Biochemist: The target is an ABM domain-containing protein from unclassified Actinomycetota: MPYVLIQHNVAKYAAFEPVFTGDEERRRRLGSKGGKLFRNVADPNNLFALFEWDTVENARKFAESYELREAVQWASDSMPPRATVVDVIMDTDA

The starting binder is a nanobody, numbered sequentially along its chain: QVQLVESGGGLVQPGGSLRLSCAASGFIDGIIQMAWFRQAPGKEREGVSWLNSKTGSTTYVDSVKDRFTISRHNANNTVYLQMNMLKPEDTAIYYCAAPALVPEDGIGILRTYWGQGTQVTVSS

Modelled complex:
């Protein structure tokens, strides 16, 4: 039920993608149930990941660790990735 | 742990060439990517080139494309940066970097390892 929403600003997507993909099995072992990677259509270096997680506690541990480990390589001009643990409070048909 | 050691920096004239080396040791099986970064005086560190450890794919920032070539030699776990047509604005400390999944307490940790840097100076 909990989700982790992560915003990235990357220098090069091709440099980001192998690290993102290579972390898949570790994310699964830490409690991820999968997710989606989105790209801002107006800024292709602005990315969003949305992962479903097994528990809030595991989601929070991942969110804190992810920000610390990844910030240096991808946020070259100031901003670390921003990770937030969120819940679904409403589904809507439109 | 992963250790990275750079070498090959020096003083060169504009239009010249240098080849940097980055030797990796320790737990190298977990390395996802090898990369070169640089930091010029008064500027923030910036990525220069990346090499995917699994596929061998290479990526460059636009300012060095067609002048720099990243490559590797798997037998000695060494990555190279061949720098051609060097310009004064290429003057910087060059760092090797490697994001790696390393084991810790049965769960891997994603961590980026850095070398100590090697100075490249391009001047008349």
């Amino acid at each position: 039920m909990p989700y982790v929403l992560i915003q990235h600003n990357v220098a090069k997507y091709a440099a980001f993608e192998p690290v993102f993909t290579g972390d898949e099995e570790r994310r699964r072992r830490l409690g991820s149930k999968g997710g989606k990677l989105f790209r801002n259509v107006a800024d292709p270096n602005n990315l969003f990941a949305l992962f479903e997680w097994d528990t809030v506690e595991n989601a929070r541990k991942f969110a804190e660790s992810y920000e610390l480990r990844e910030a240096v390589q991808w946020a070259s001009d100031s901003m670390p990735p921003r990770a937030t643990v969120v819940d679904v409070i409403m589904d809507t048909d439109a | 742990q992963v250790q990275l050691v750079e070498s090959g920096g020096g003083l060169v004239q504009p239009g010249g060439s240098l080849r940097l080396s980055c030797a990796a040791s320790g737990f190298i099986d977990g390395i996802i990517q090898m990369a070169w970064f640089r930091q010029a005086p008064g500027k923030e560190r910036e990525g220069v080139s990346w090499l995917n450890s699994k596929t061998g794919s290479t990526t460059y920032v636009d300012s060095v494309k067609d002048r720099f070539t990243i490559s590797r030699h798997n037998a000695n776990n060494t990555v190279y940066l061949q720098m051609n047509m060097l310009k004064p604005e290429d003057t910087a400390i060059y760092y090797c970097a490697a994001p790696a999944l390393v084991p810790e307490d049965g769960i891997g940790i994603l961590r980026t390892y850095w070398g100590q840097g090697t100075q490249v100076t391009v001047s008349s």

Structural biologist: Every structure and binding outcome here comes from computation rather than experiment.

Biochemist: What does Q33Y/N52W/L110Y/T112Y do to the binder?

Structural biologist: Q33 rests on target A15 and hydrogen-bonds to its backbone, N52 meets target P18, L110 contacts target V19, D23 and R69, and T112 grazes target Q73. Predicted affinity falls sharply. No reliable pose emerges; four new aromatics may be too bulky.

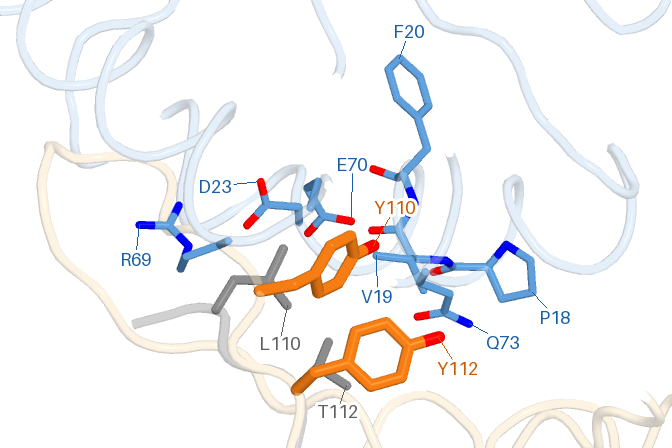
L110Y/T112Y is overlaid on the parent pose near target V19, D23, R69 and Q73, with old side chains gray, new ones orange and target residues blue. These views use one predicted model apiece and draw its polar contacts as dashes; the discussion ignores those that don't recur across predictions.

Biochemist: And I32V/L101R/I107L/L110I?

Structural biologist: Besides L110's contacts, I32 lies on target P18 and V19, L101 skims target G22, D23 and R26, and I107 meets target L30. The variant greatly underperforms in silico and cannot be placed with confidence. Arginine near target R26 might be repelled.

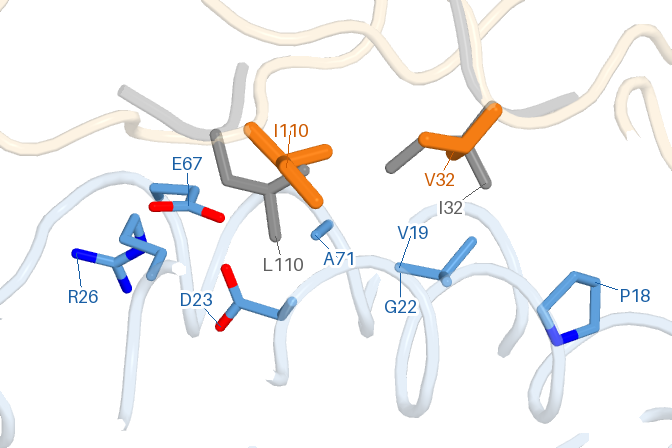
L110I/I32V is shown with target P18, V19, G22 and D23.

Biochemist: What about L110I alone?

Structural biologist: L110, in CDR3, leans on target V19 and D23. Computed binding is essentially unchanged, so the parent sequence stays. Isoleucine keeps both contacts and adds target G22, though the backbone bond to target R69 goes. This change alone doesn't explain the previous drop.

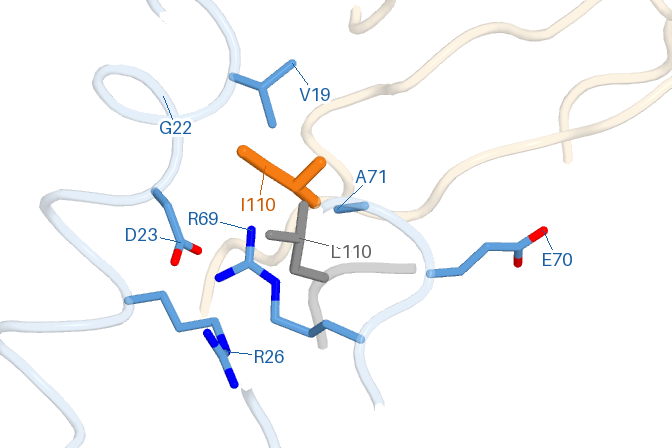
L110I is shown with target V19, G22, D23 and R69.

Biochemist: How does P99Y/G108R fare?

Structural biologist: In CDR3, P99 sits against target V19 and G108 brushes target R26. Predicted affinity rises, making this the parent sequence. Y99 contacts target V19 and Q73, while R108 lies against target E25, forming a salt bridge and a backbone hydrogen bond. Binder D105 also gains a backbone bond to target R29. Charge pairing and extra packing plausibly help, but neither change is isolated.

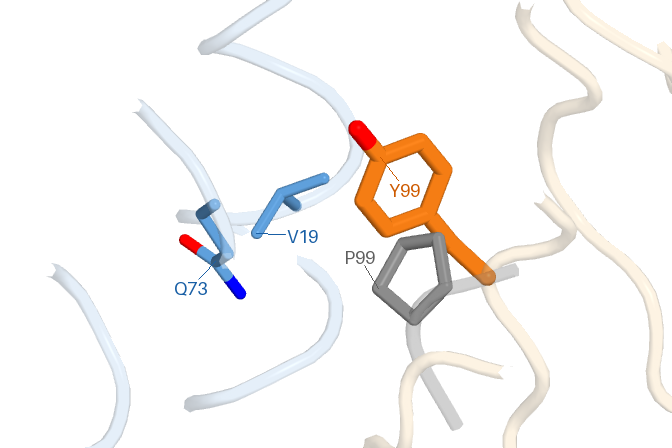
P99Y is shown with target V19 and Q73.

Biochemist: What follows from I32V/Y99H/I107N/I109Q?

Structural biologist: I32 now grazes target P18, Y99 contacts target V19 and Q73, I107 covers target E25 and R29, and I109 meets target R26. Computed binding goes down steeply. The binder shifts, H99 reaches target W74, and R108 loses its packing and backbone bond with target E25. The CDR3 isoleucines may suit the carbon stems of those charged target residues better than amides do.

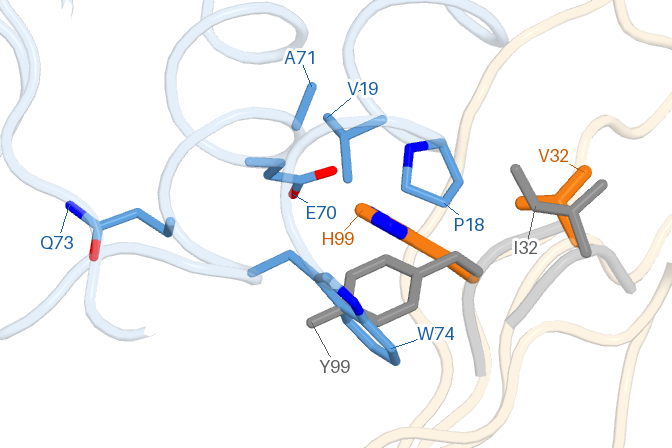
Y99H/I32V is shown with target P18, V19, Q73 and W74.

Biochemist: And Q33M/D105G?

Structural biologist: Q33, in CDR1, bonds to the backbone of target A15, and D105's backbone bonds to target R29. Predicted affinity holds level, and neither change is kept. Methionine trades the hydrogen bond for packing against target P18. Glycine preserves the backbone bond, which needs no side chain.

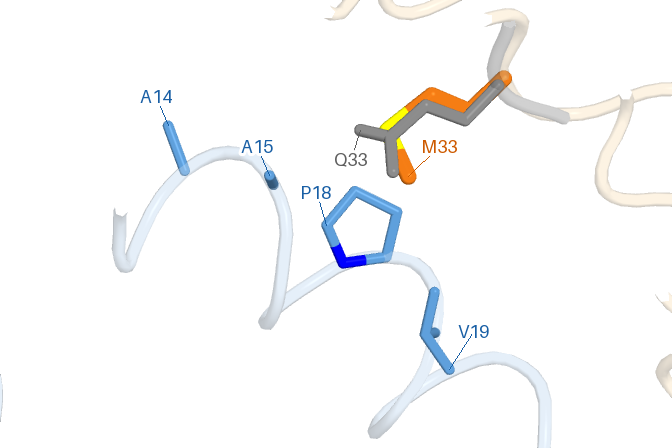
Q33M is shown with target A14, A15, P18 and V19.

Biochemist: What happens with N52L/L101A?

Structural biologist: N52, in CDR2, lightly touches target P18, and L101 rests on target G22. The pair is predicted to impair binding severely, leaving no dependable pose. Glycine leaves room on the target helix that alanine may be too short to fill.

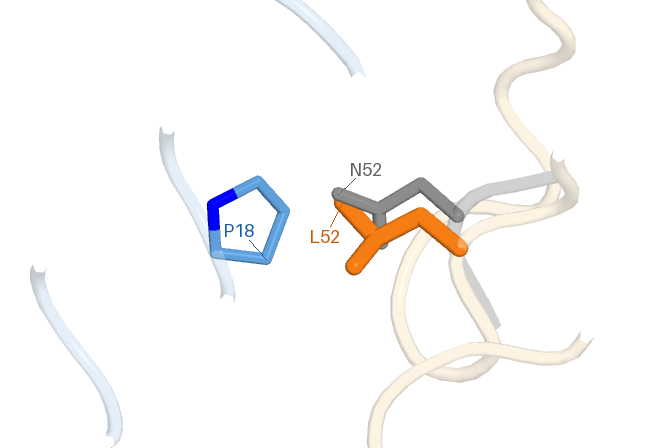
N52L is shown with target P18.

Biochemist: How about Y99T/L101F/R108L/T112V?

Structural biologist: Y99 contacts target V19 and Q73, L101 covers target G22, R108 pairs with target E25, and T112 skims target Q73. Predicted affinity falls a long way. In a shifted pose, T99 and V112 reach target W74 and F101 stays on target G22, but L108 hardly reaches target E25. Losing the salt bridge probably contributes.

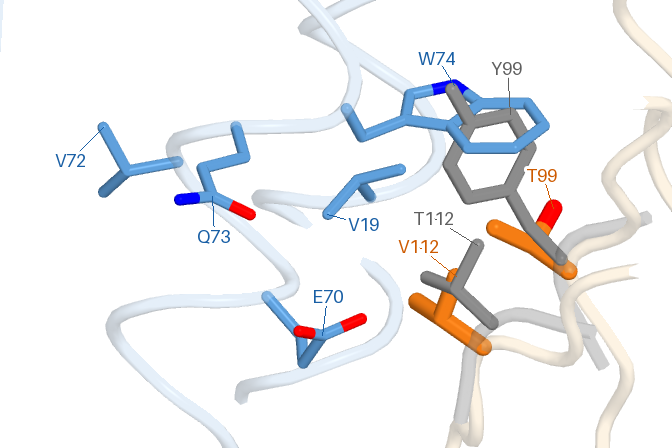
Y99T/T112V is shown with target V19, E70, Q73 and W74.

Biochemist: And N52Y/I109R?

Structural biologist: N52 brushes target P18, and I109 lies along target R26. This variant underperforms badly in silico. With no trustworthy pose, crowding by tyrosine and repulsion between arginines are only guesses.

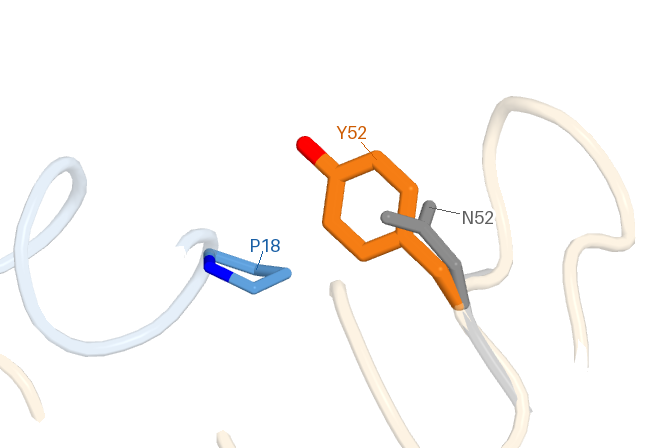
N52Y is overlaid on the parent pose beside target P18.

Biochemist: What does T59V/L101R/R108S/L110E do?

Structural biologist: The old residues contact target K12, G22, E25 and V19, respectively. Computed binding goes far down, and the placement is uncertain. Serine cannot keep the salt bridge, and glutamate probably suits the nonpolar target V19 poorly.

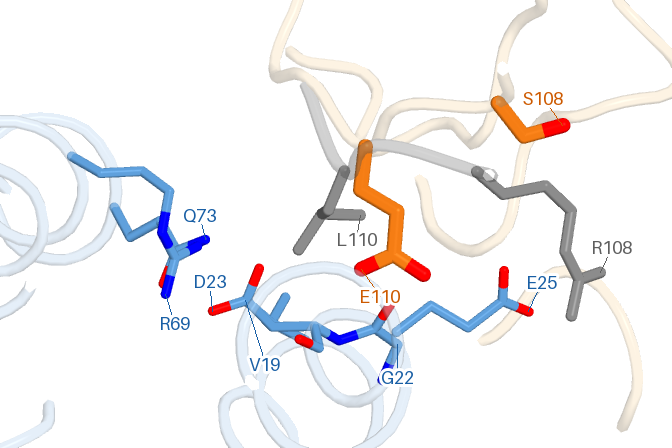
L110E/R108S is overlaid on the parent pose near target V19, D23 and E25.

Biochemist: And W50L by itself?

Structural biologist: W50, in CDR2, covers target A11 and A15. This single change is predicted to impair binding greatly. The binder moves, leaving L50 against target A15 and W74. The broad indole likely provides packing that leucine cannot replace.

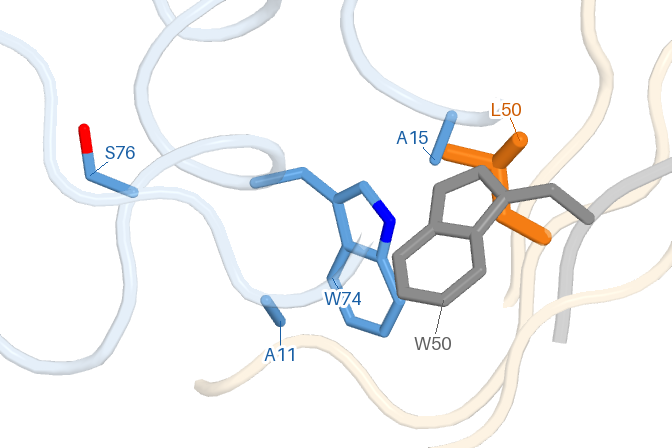
W50L is shown with target A11, A15 and W74.

Biochemist: What about N52K/L101S/R108Y/T112E?

Structural biologist: N52 and T112 graze target P18 and Q73, while L101 and R108 engage target G22 and E25. Predicted affinity falls heavily. No credible pose is available to explain it, though giving up leucine's packing and arginine's charge could matter.

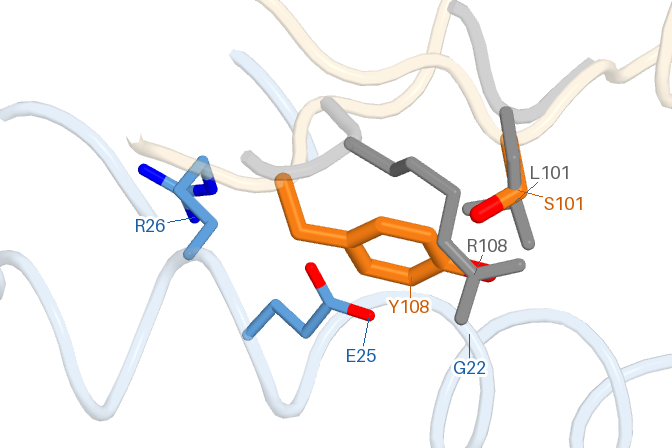
R108Y/L101S is overlaid on the parent pose near target G22, E25 and R26.

Biochemist: And I32S/N52D/T59V/I107L?

Structural biologist: I32 and N52 skim target P18, T59 meets target K12, and I107 spans target E25 and R29. In silico, the variant underperforms by a wide margin. Its position is unresolved, so contacts cannot identify the cause.

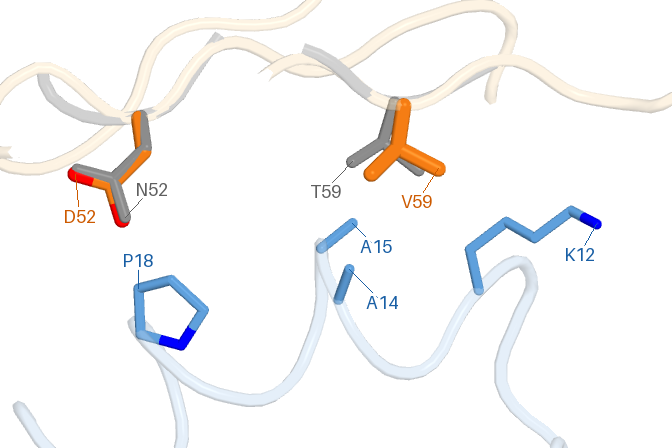
T59V/N52D is overlaid on the parent pose near target K12, A15 and P18.

Biochemist: How does Y99L fare?

Structural biologist: Y99 sits against target V19 and Q73. Computed binding goes up, and this becomes the parent sequence. L99 contacts target P18, V19 and W74, and the pose shifts so that binder Q33, A35 and F37 also meet that tryptophan. A compact hydrophobic side chain seems to let it settle in. The histidine and threonine variants reach it too, alongside other changes, so that contact alone is no guarantee.

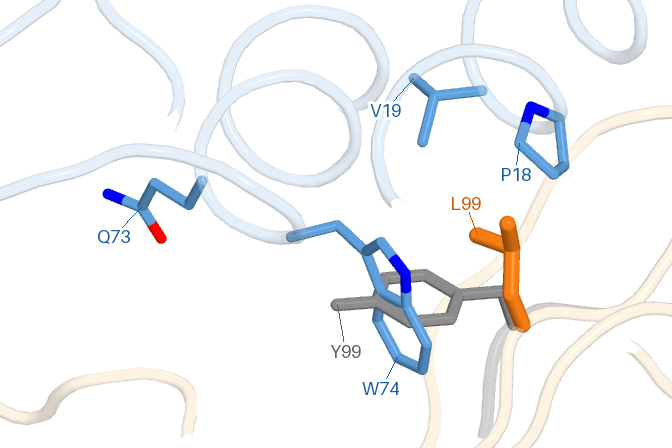
Y99L is shown with target P18, V19, Q73 and W74.

Biochemist: What happens with L99W/T112H?

Structural biologist: L99 touches target P18, V19 and W74; T112 now lies against target E70 and W74, hydrogen-bonding to the glutamate. Predicted affinity falls. W99 retains only target V19, H112 has no stable contact, and binder Q33 and A35 lose target W74. Either larger ring could be displacing it.

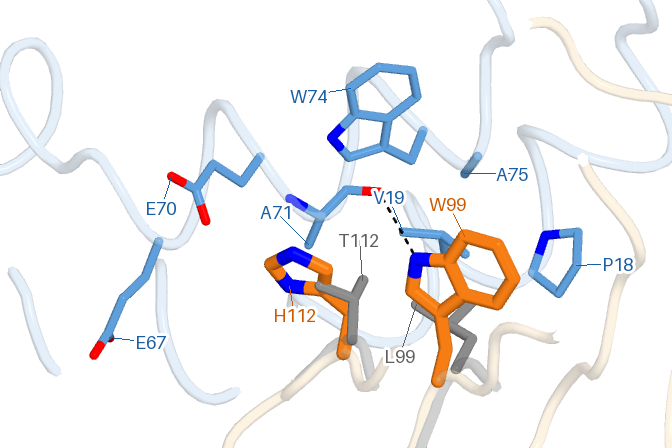
L99W/T112H is shown with target P18, V19, E70 and W74.

Biochemist: And A98Y/I107N/I109Q/L110N?

Structural biologist: A98 brushes target W74, the isoleucines cover target E25, R26 and R29, and L110 meets target V19 and G22. Computed binding goes down sharply. Y98 adds little and N107 loosens its contacts, while Q109 hydrogen-bonds to target R29 and N110 to the backbone of target V19. These bonds apparently fail to repay the lost hydrophobic packing.

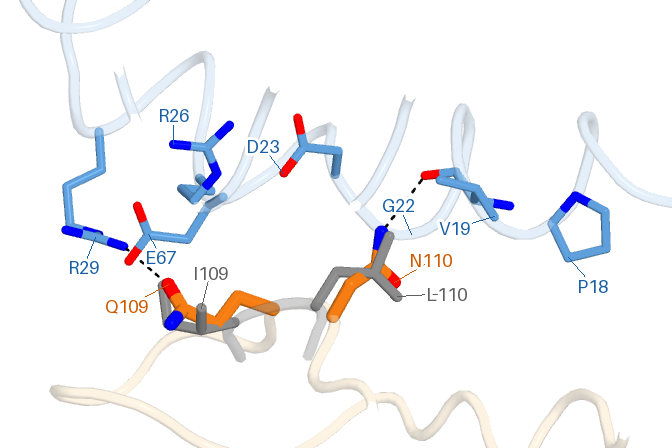
L110N/I109Q is shown with target V19, G22, R26 and R29.

Biochemist: What about M34I?

Structural biologist: M34, in CDR1, only grazes target W74. The variant ties with the parent sequence in silico and isn't adopted. Isoleucine's contact is equally marginal, probably explaining the indifference.

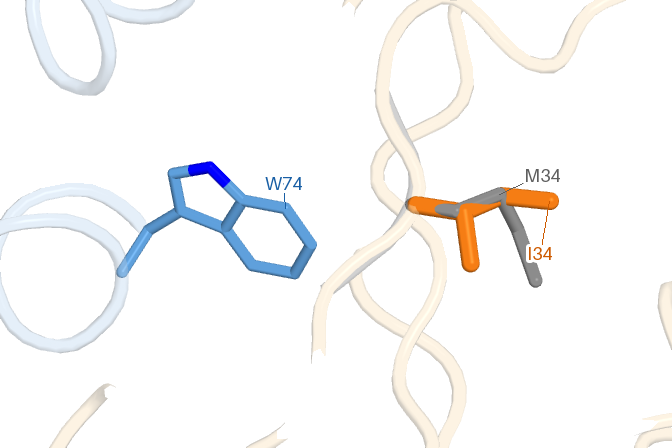
M34I is shown with target W74.

Biochemist: And I109L?

Structural biologist: I109 rests on target R26. Predicted affinity stays about the same, so isoleucine remains. Leucine makes the same contact, suggesting that either aliphatic shape serves.

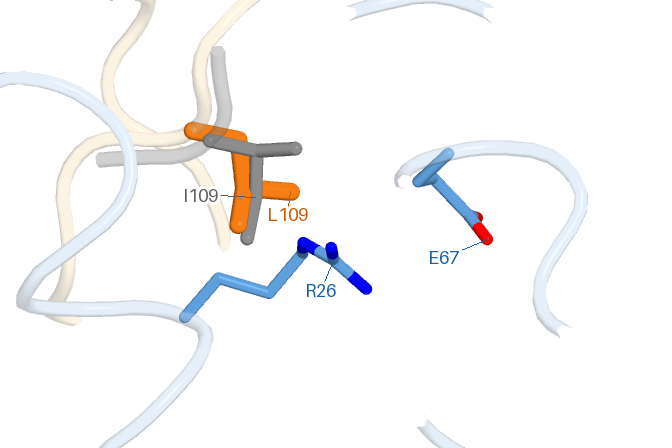
I109L is shown with target R26 and E67.

Biochemist: What does I28T/G30Y/M34I/T112I do?

Structural biologist: In CDR1, I28 and G30 have no lasting target contact and M34 skims target W74. T112 touches target W74 and hydrogen-bonds to target E70. The set is predicted to improve binding and is kept. I112 lies against both target residues without the hydrogen bond, T28 and Y30 stay out of steady contact, and I34 remains marginal. Binder Q33 replaces I32 against target P18. More nonpolar surface beside the target tryptophan is a plausible reason, but T112I is never tested alone.

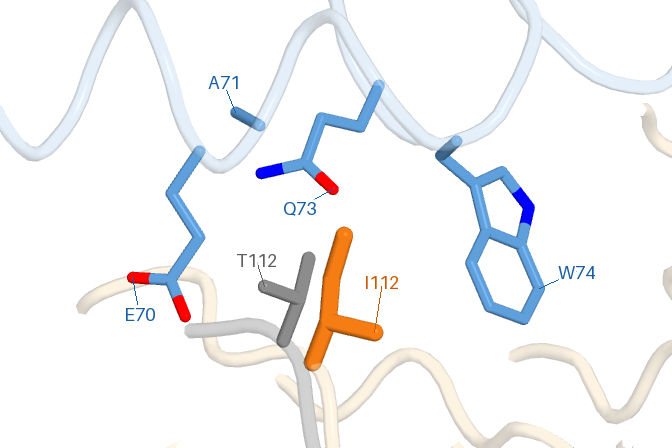
T112I is shown with target E70, A71, Q73 and W74.

Biochemist: Which design is best overall?

Structural biologist: The one carrying I28T/G30Y/M34I/P99L/G108R/T112I, which far outperforms the start in silico and has a confidently predicted interface: QVQLVESGGGLVQPGGSLRLSCAASGFTDYIIQIAWFRQAPGKEREGVSWLNSKTGSTTYVDSVKDRFTISRHNANNTVYLQMNMLKPEDTAIYYCAALALVPEDGIRILRIYWGQGTQVTVSS

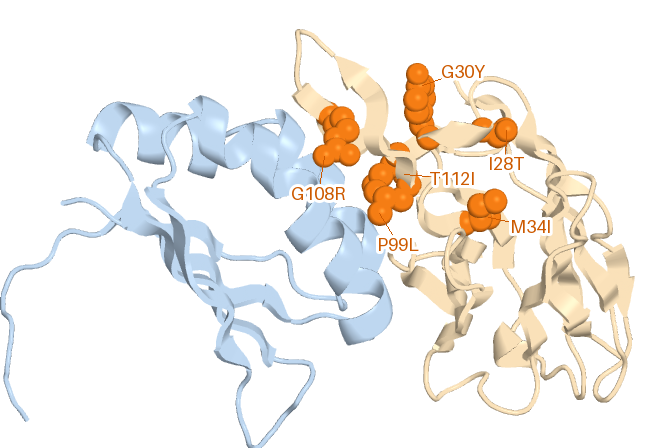
The whole final complex shows the target in pale blue and the binder in pale orange, with side chains that differ from the start as orange spheres.

Biochemist: So what does this target want from a binder?

Structural biologist: The predictions favor a largely hydrophobic cradle for target W74, built from binder Q33, A35, F37, W50, A97, L99 and I112. Single changes give the clearest evidence: tryptophan over leucine at 50, and leucine over tyrosine at 99.

Along the target helix from V19 to R29, they favor aliphatic side chains at binder 101, 107, 109 and 110, with leucine or isoleucine serving at the latter two. Binder R108 pairs with target E25, and binder D62 with target K12, which binder T59 also touches. Hydrogen bonds join binder Q33 to target A15, though methionine is tolerated there, and the backbone of binder 105 to target R29.

They disfavor polar or charged replacements for those CDR3 aliphatics, removing R108, and large rings at binder 99 and 112 together. Every variant replacing binder N52 also fares poorly, for reasons its light contact doesn't explain. These warnings come from combined changes, so each is less certain for any one position.